The target was the plastocyanin-like domain-containing protein of Galerina marginata.

Target sequence: MPVRIRIHNASQGDIIQVRFSFRGHRETYSVYPGQTLQRVRVISGTWTTLSFKRRNYNWSSQRFFFTSDGQYINATNYA

Starting nanobody, numbered sequentially along the chain: QVQLQESGGGLVQAGGSLRLSCAASGRTFSINAMGWFRQAPGKEREFVAAIQLIDGITNYADSVKGRFTISRDNAKNTVYLQMNSLKPEDTAVYYCAAAVATSGGGDVDYWGQGTQVTVSS

Modelled complex:
Amino acid sequence: MPVRIRIHNASQGDIIQVRFSFRGHRETYSVYPGQTLQRVRVISGTWTTLSFKRRNYNWSSQRFFFTSDGQYINATNYA
Amino acid sequence: QVQLQESGGGLVQAGGSLRLSCAASGRTFSINAMGWFRQAPGKEREFVAAIQLIDGITNYADSVKGRFTISRDNAKNTVYLQMNSLKPEDTAVYYCAAAVATSGGGDVDYWGQGTQVTVSS
């Protein structure tokens, strides 16, 4: 069962890409400085891997266990 | 490899409190998140709580929200589950879990041996 989460980029000048698997497809989002993406669909009720990248950096993977709609994450903490 | 050791289980009266601990050892630098699951006799293992180790974001099962609190001490590679207002239906073996993701795609989950929590009415 998917839930919809919010993803924020608190950086002053970096675009952060966010990548994960959803329903068998790789999803990729760009989050611009100061932007909060609303209603991003992710799988709930299981460990889920999200990967984060800034320009000129390698991907960084993190594990999450989402449980409810409206959960907020700050992509800047992971990129 | 990661080893997990739970402690703090026991017998408690309804309305009481317990604090569980889970200490991780081995390749602990690779752990992204830790959590607690529980299994009562004859039931499937269910999620209780999880915490992201970098920034402390937490998630809880609806059945424990408001009563249980997960926390971490990253310097000790340890997470805690504070269980307040315990009910008989919280009776279960509680398992610690650690979740690892690597750039090579080797996502791995580690489990502790479990600690028994029994809540008497």
């Amino acid at each position: 069962m998917p839930v919809r989460i919010r993803i924020h980029n608190a950086s002053q000048g970096d675009i952060i890409q966010v990548r994960f698997s959803f329903r068998g497809h790789r999803e990729t989002y760009s989050v611009y400085p100061g932007q909060t993406l609303q209603r991003v669909r992710v799988i709930s009720g299981t460990w889920t891997t999200l990967s984060f990248k800034r320009r000129n950096y390698n991907w960084s993977s993190q594990r999450f266990f989402f449980t409810s709609d409206g959960q907020y994450i700050n992509a800047t903490n992971y990129a | 490899q990661v080893q997990l050791q739970e402690s703090g289980g026991g017998l408690v009266q309804a309305g009481g409190s317990l604090r569980l601990s889970c200490a991780a050892s081995g390749r602990t630098f690779s752990i992204n998140a830790m959590g607690w699951f529980r299994q009562a006799p004859g039931k499937e293992r269910e999620f209780v709580a999880a915490i992201q180790l970098i920034d402390g974001i937490t998630n809880y099962a609806d059945s424990v929200k408001g009563r249980f609190t997960i926390s971490r001490d990253n310097a000790k590679n340890t997470v805690y589950l504070q269980m307040n207002s315990l009910k008989p239906e919280d009776t279960a073996v509680y398992y610690c879990a650690a979740a690892v993701a690597t750039s090579g795609g080797g996502d791995v989950d580690y489990w502790g041996q479990g600690t028994q929590v029994t809540v008497s009415s």

Nothing was measured in a lab; every structure and every effect was a computed prediction.

Trial 1 made N32F/V100A and was predicted to bind far less well than the template, meaning the best design so far, here the starting nanobody. In the binder, Asn32 of CDR1 had rested against target Gln62 and Arg63, while the backbone of Val100 in CDR3 hydrogen-bonded to that arginine. The variant had no reliable pose. Alanine keeps the backbone, making the bulky phenylalanine the likelier, though unproven, cause.

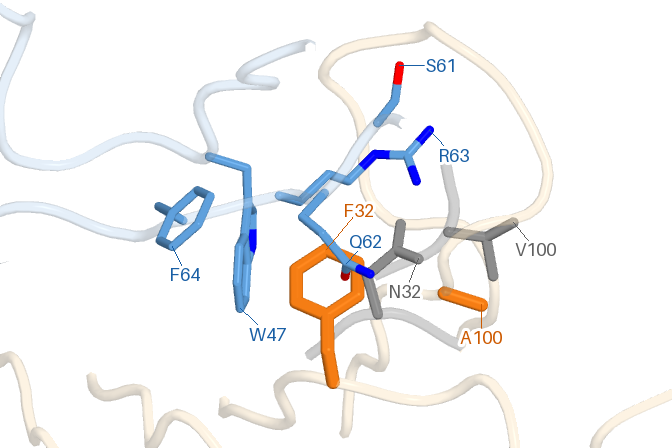
N32F/V100A near target Gln62 and Arg63, with old side chains gray, new ones orange and target residues blue. Each close-up shows one of several predicted models, with close polar atoms joined by dashes; the text goes by what most predictions agree on, which may be fewer bonds.

After A101T in trial 2, predicted binding was much weaker. Ala101 in CDR3 had touched target Ser61 and Arg63, whereas threonine kept only Ser61. Binder Asn32 gained a hydrogen bond to the target's Arg63 backbone, but binder Ala33 lost that arginine, and binder Gln52 lost its bond to target Gln62. The branched side chain may have disturbed a close fit.

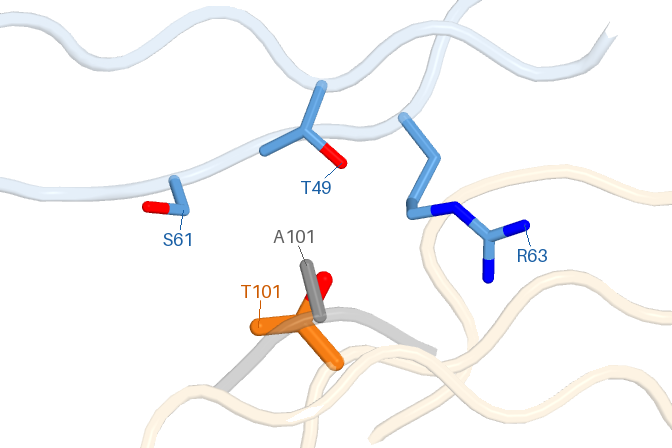
A101T beside target Thr49, Ser61 and Arg63.

Introducing V108D in trial 3 increased predicted affinity, and the variant became the template. Val108 in CDR3 had only grazed target Arg63; aspartate hydrogen-bonded to it through its own backbone. Binder Asn32 gained a hydrogen bond to target Gln62, and binder Ile54 and Asp109 reached target Asn77 and Trp47, respectively, although binder Asn59 stopped packing against target Phe65. The benefit may have come from a resettled loop or more negative charge near the arginine.

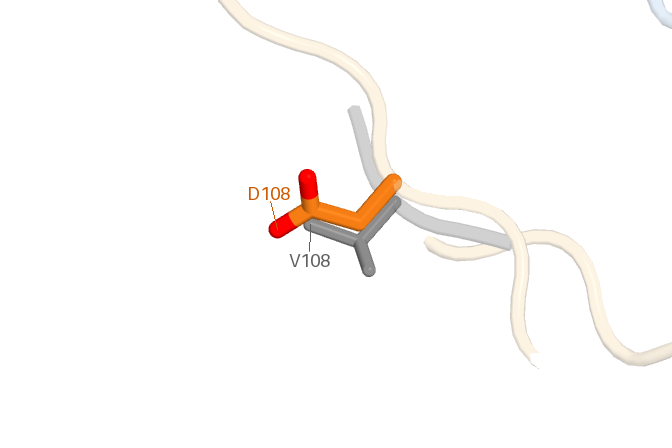
V108D, with no target residue close enough to be drawn.

For N32F/A97P in trial 4, the prediction was a large loss of affinity. Binder Asn32 had hydrogen-bonded to target Gln62, while Ala97 at the base of CDR3 hardly reached target Trp47. No dependable complex emerged. Phenylalanine cannot make that side-chain bond and proline restricts the backbone, so either could have been responsible.

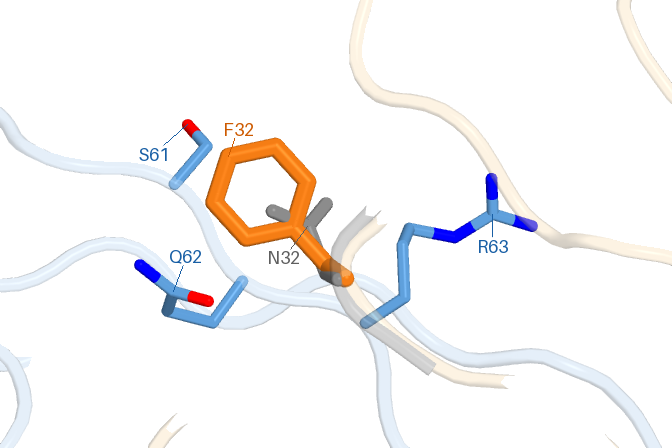
N32F laid onto the template's pose, near target Ser61, Gln62 and Arg63.

Built into the template in trial 5, N32Q/D55E greatly loosened modelled binding. Binder Gln32 traded the hydrogen bond to target Gln62 for bonds to the target backbone at Ser61 and Arg63. In CDR2, Glu55 kept aspartate's bonds to target Asn77 and Tyr78 and added one to the Asn74 backbone. However, binder Gln52 lost its bond to the target's Arg63 backbone, and binder Ile54 left target Asn77. The longer side chains perhaps made contacts at their neighbours' expense.

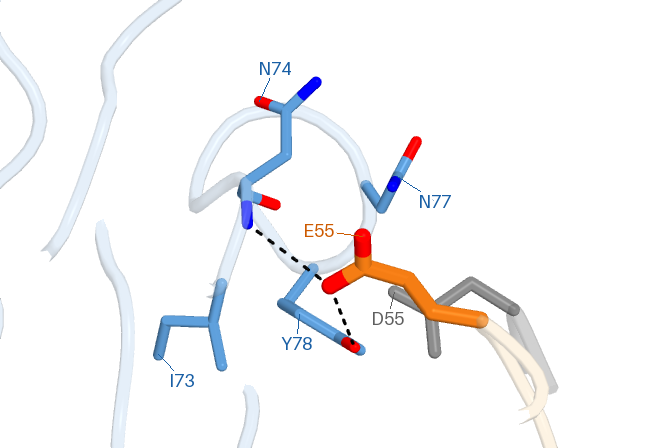
D55E among target Ile73, Asn74, Asn77 and Tyr78.

Trial 6 placed A33R/A101H far below the template in predicted binding. Binder Ala33 in CDR1 had sat against target Trp47 and Arg63, and binder Ala101 against target Ser61. The variant could not be placed with confidence. Both replacements added bulk, and the new arginine may also have repelled the target's.

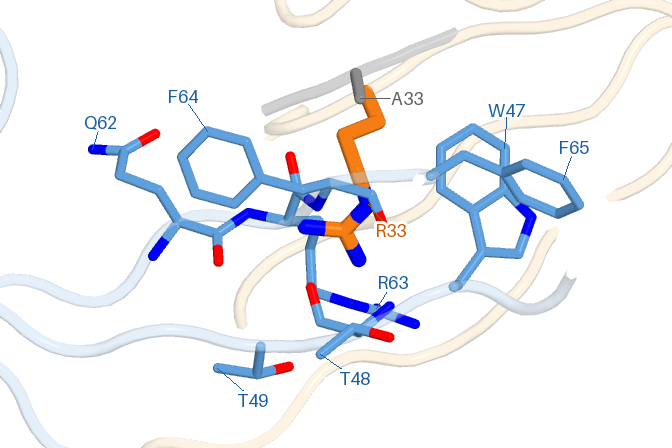
A33R overlaid on the template's pose, near target Trp47, Arg63 and Phe65.

Binding after A101E in trial 7 was computed to be far weaker. A long, charged side chain replaced the methyl group beside target Ser61, and no convincing pose remained. Together with A101T, this suggested that small size mattered more here than a charge complementary to nearby target Arg63.

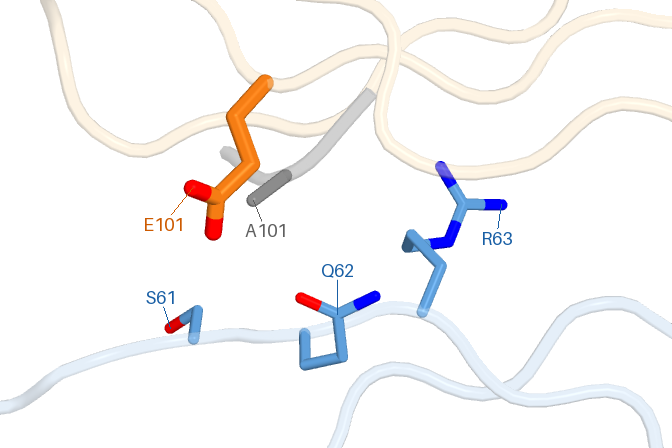
A101E next to target Ser61, Gln62 and Arg63.

Putting G35F/D107T into the binder in trial 8 sharply decreased predicted affinity. Gly35 in CDR1 had brushed target Trp47, while Asp107 in CDR3 hydrogen-bonded to target Thr49 and leaned on Arg63. The new contacts were uncertain. Crowding by the ring and loss of a charge near the arginine were both plausible causes.

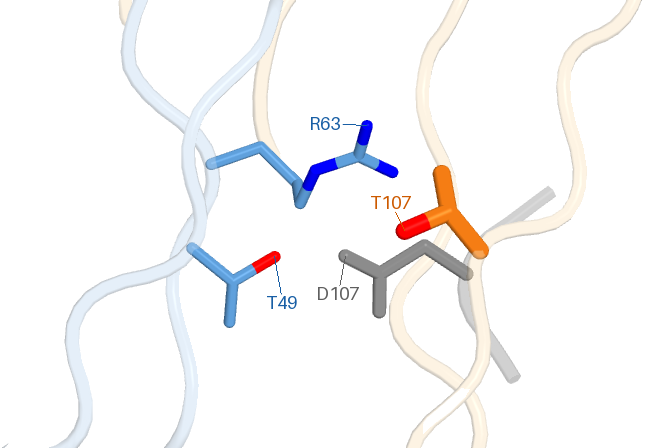
D107T laid onto the template's pose, beside target Thr49 and Arg63.

For N32T/Q52L in trial 9, the predicted outcome was a gain of affinity, and both substitutions were carried forward. Binder Asn32 and Gln52 had each hydrogen-bonded to target Gln62. Binder Thr32 now did so through its backbone and also bonded to the target's Arg63 backbone, as Gln52 formerly had. Leu52 in CDR2 gave up glutamine's hydrogen bonds but extended its packing from target Phe64 to Gln62 and Tyr78. Binder Ile54 and Ile57 lost their contacts with target Asn77 and Ile73, respectively. Leucine plausibly suited the aromatic patch, though neither substitution was tested alone.

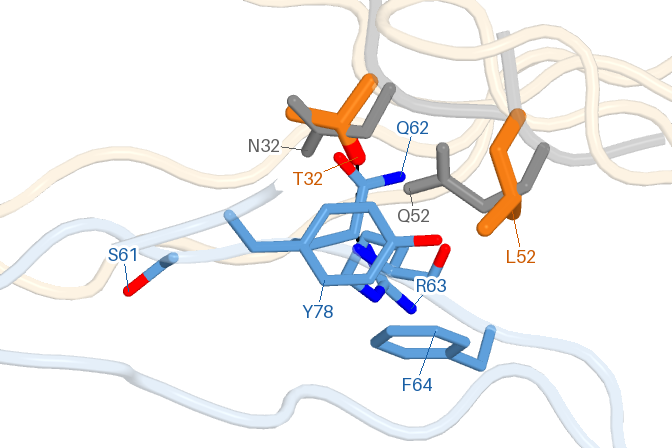
N32T/Q52L with target Gln62, Arg63, Phe64 and Tyr78.

Engineered into this template in trial 10, T32N/A33E severely loosened predicted binding. Binder Thr32 had bonded to target Gln62 and Arg63, and binder Ala33 had packed against target Trp47 and Arg63; the variant had no trustworthy pose. Earlier templates had tolerated asparagine, so suspicion fell on glutamate, probably too large or polar beside the tryptophan.

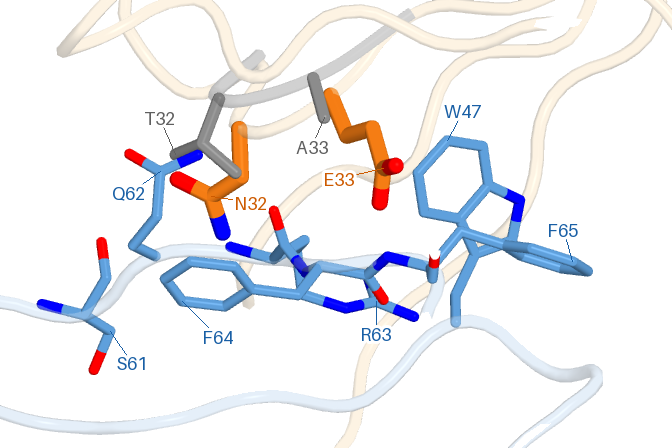
T32N/A33E superimposed on the template's pose, near target Trp47, Gln62 and Arg63.

In trial 11, the prediction put A97G/D109E far beneath the template. Binder Ala97 had made only glancing contact with target Trp47, whereas Asp109 in CDR3 packed against that ring and formed a salt bridge with target Arg63. No reliable arrangement was found. The charge was conserved, pointing instead to glutamate's length or glycine's flexibility.

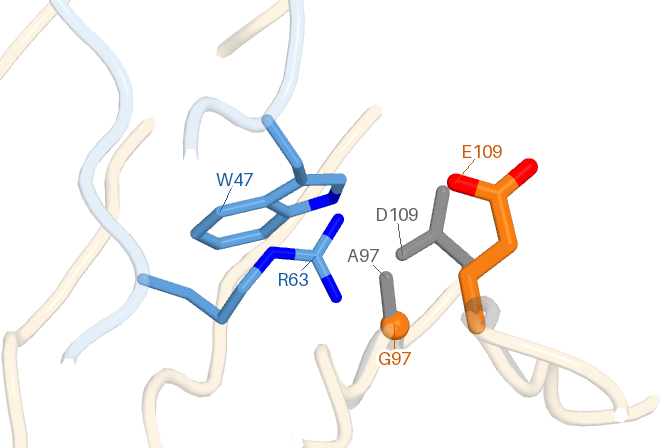
A97G/D109E laid onto the template's pose, by target Trp47 and Arg63.

After F29S/I57L in trial 12, modelled binding was stronger, and the pair entered the template. In CDR2, Ile57 had just skimmed target Tyr78, while Leu57 settled against target Ile73. Binder Asn59 lost its hydrogen bond to target Thr67. Neither residue at CDR1 position 29 touched the target consistently. The new hydrophobic contact was the simpler explanation, but an indirect contribution from serine remained possible.

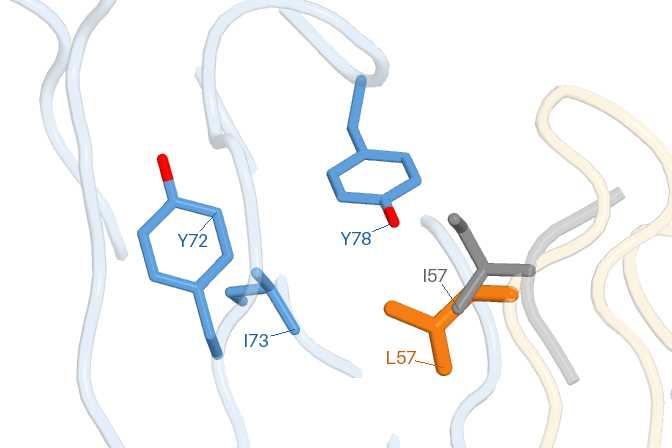
I57L alongside target Tyr72, Ile73 and Tyr78.

Introducing A99D/D109W in trial 13 greatly decreased expected affinity. Both CDR3 residues had contacted target Trp47 and Arg63, and the variant's position was uncertain. Tryptophan could not keep the salt bridge, and aspartate at binder position 99 may have buried a charge against the target's indole ring.

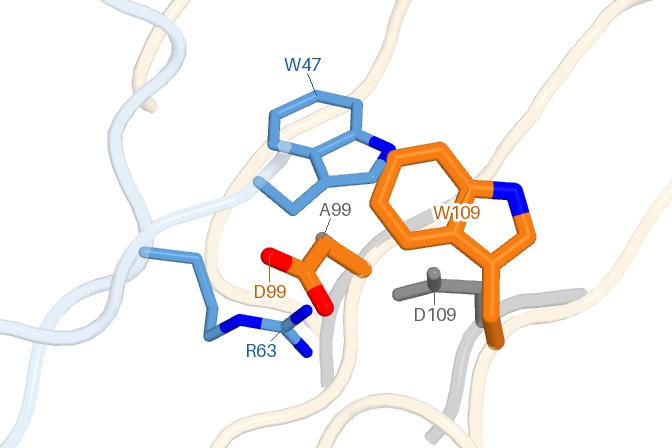
A99D/D109W overlaid on the template's pose, with target Trp47 and Arg63.

For D55T in trial 14, a large loss of affinity was predicted. Binder Asp55 had both packed against and hydrogen-bonded to target Asn77 and Tyr78; threonine yielded no dependable pose. Its neutral, branched side chain probably could not reproduce the carboxylate's bonding geometry.

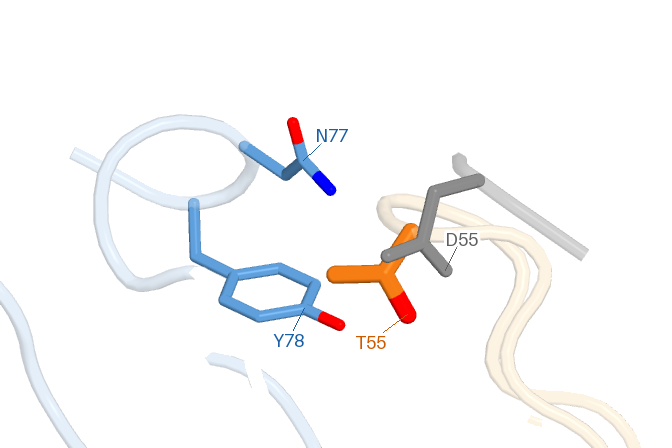
D55T laid onto the template's pose, near target Asn77 and Tyr78.

Added to the template in trial 15, T32R drastically loosened computed binding. Binder Thr32 had lain close along target Gln62 and Arg63, and with arginine the complex could not be modelled confidently. Excess size would also fit the losses involving phenylalanine and glutamine here, and charge repulsion may have added to it.

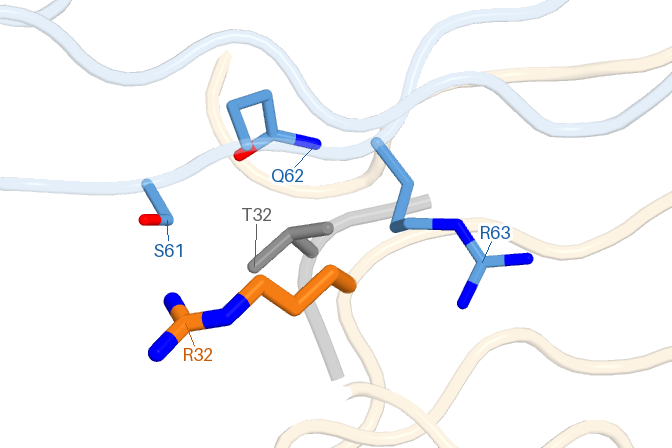
T32R beside target Ser61, Gln62 and Arg63.

Trial 16 ranked D55Y/V100T far below the template in predicted affinity. Binder Asp55 had bonded to target Asn77 and Tyr78, and the binder's Val100 backbone to target Arg63. No credible pose followed. Since threonine keeps valine's backbone and approximate shape, replacing the carboxylate with a large ring was the likelier cause.

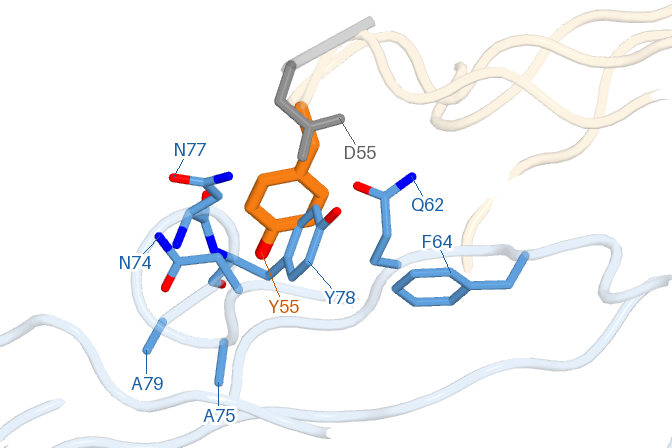
D55Y superimposed on the template's pose, among target Asn74, Asn77 and Tyr78.

Binding after N59L/D108I in trial 17 was predicted to be much weaker. Asn59 in CDR2 had hydrogen-bonded to target Gln71 and the Phe65 backbone, and the binder's Asp108 backbone to target Arg63. The new contacts could not be established. Leucine lacks the bonding amide, and isoleucine resembles the valine replaced in trial 3, so both may have contributed.

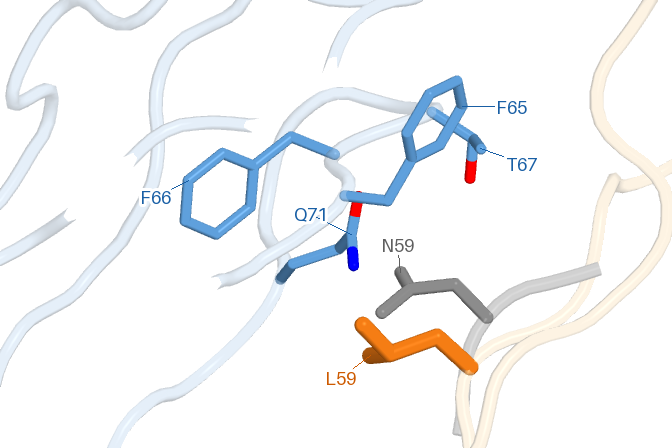
N59L near target Phe65, Thr67 and Gln71.

Introducing A33I/L52S in trial 18 steeply decreased predicted affinity. Binder Ala33 had fitted against target Trp47 and Arg63, and binder Leu52 against target Gln62, Phe64 and Tyr78. The variant lacked a reliable pose. Isoleucine may have overfilled the first site, or serine may have left the second uncovered.

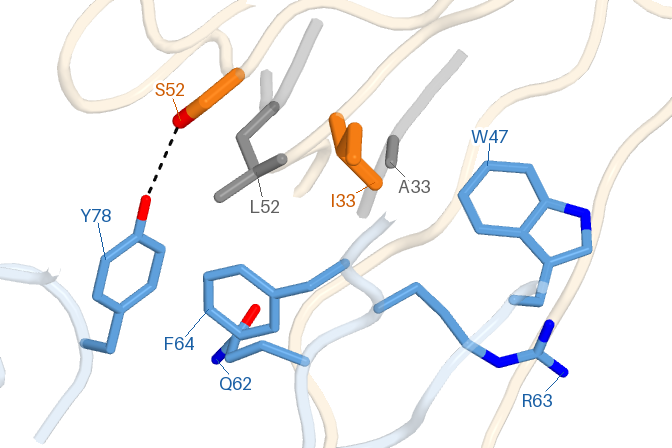
A33I/L52S laid onto the template's pose, near target Trp47, Arg63, Phe64 and Tyr78.

The best design was the template from trial 12. It carried F29S/N32T/Q52L/I57L/V108D, had a confidently modelled interface and was predicted to bind far better than the starting nanobody.

Final sequence: QVQLQESGGGLVQAGGSLRLSCAASGRTSSITAMGWFRQAPGKEREFVAAILLIDGLTNYADSVKGRFTISRDNAKNTVYLQMNSLKPEDTAVYYCAAAVATSGGGDDDYWGQGTQVTVSS

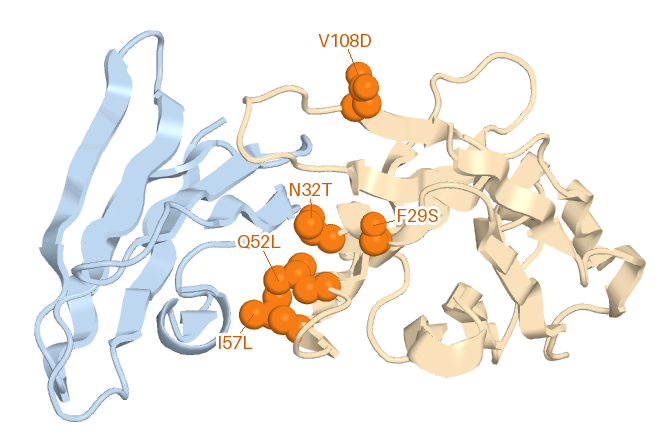
The whole final complex, with the target pale blue, the binder pale orange and side chains that differ from the start as orange spheres.

The predictions favored a binder that surrounded target Trp47 and Arg63 with small residues and aspartates. Binder Ala33, Ala99 and Ala101 provided close packing, Asp107 and Asp108 made hydrogen bonds, and Asp109 supplied the salt bridge. Binder position 32 suited a compact polar residue such as threonine.

Elsewhere, the favored design set binder Leu52 against target Phe64 and Tyr78, and binder Leu57 against target Ile73, although each leucine arrived with a second substitution. It kept binder Asp55 bonded to target Asn77 and Tyr78, and binder Asn59 to target Phe65 and Gln71. Framework Phe37 and Phe47 covered target Phe65 but were never varied.

The clearest things to avoid, from single substitutions in the binder, were enlarging Ala101, placing arginine at position 32 and exchanging Asp55 for threonine. Paired substitutions also argued, less directly, against enlarging Ala33 or replacing Asn59 or the CDR3 aspartates at the interface. Overall, the predictions appeared to favor a close fit over extra bulk or extra hydrogen bonds.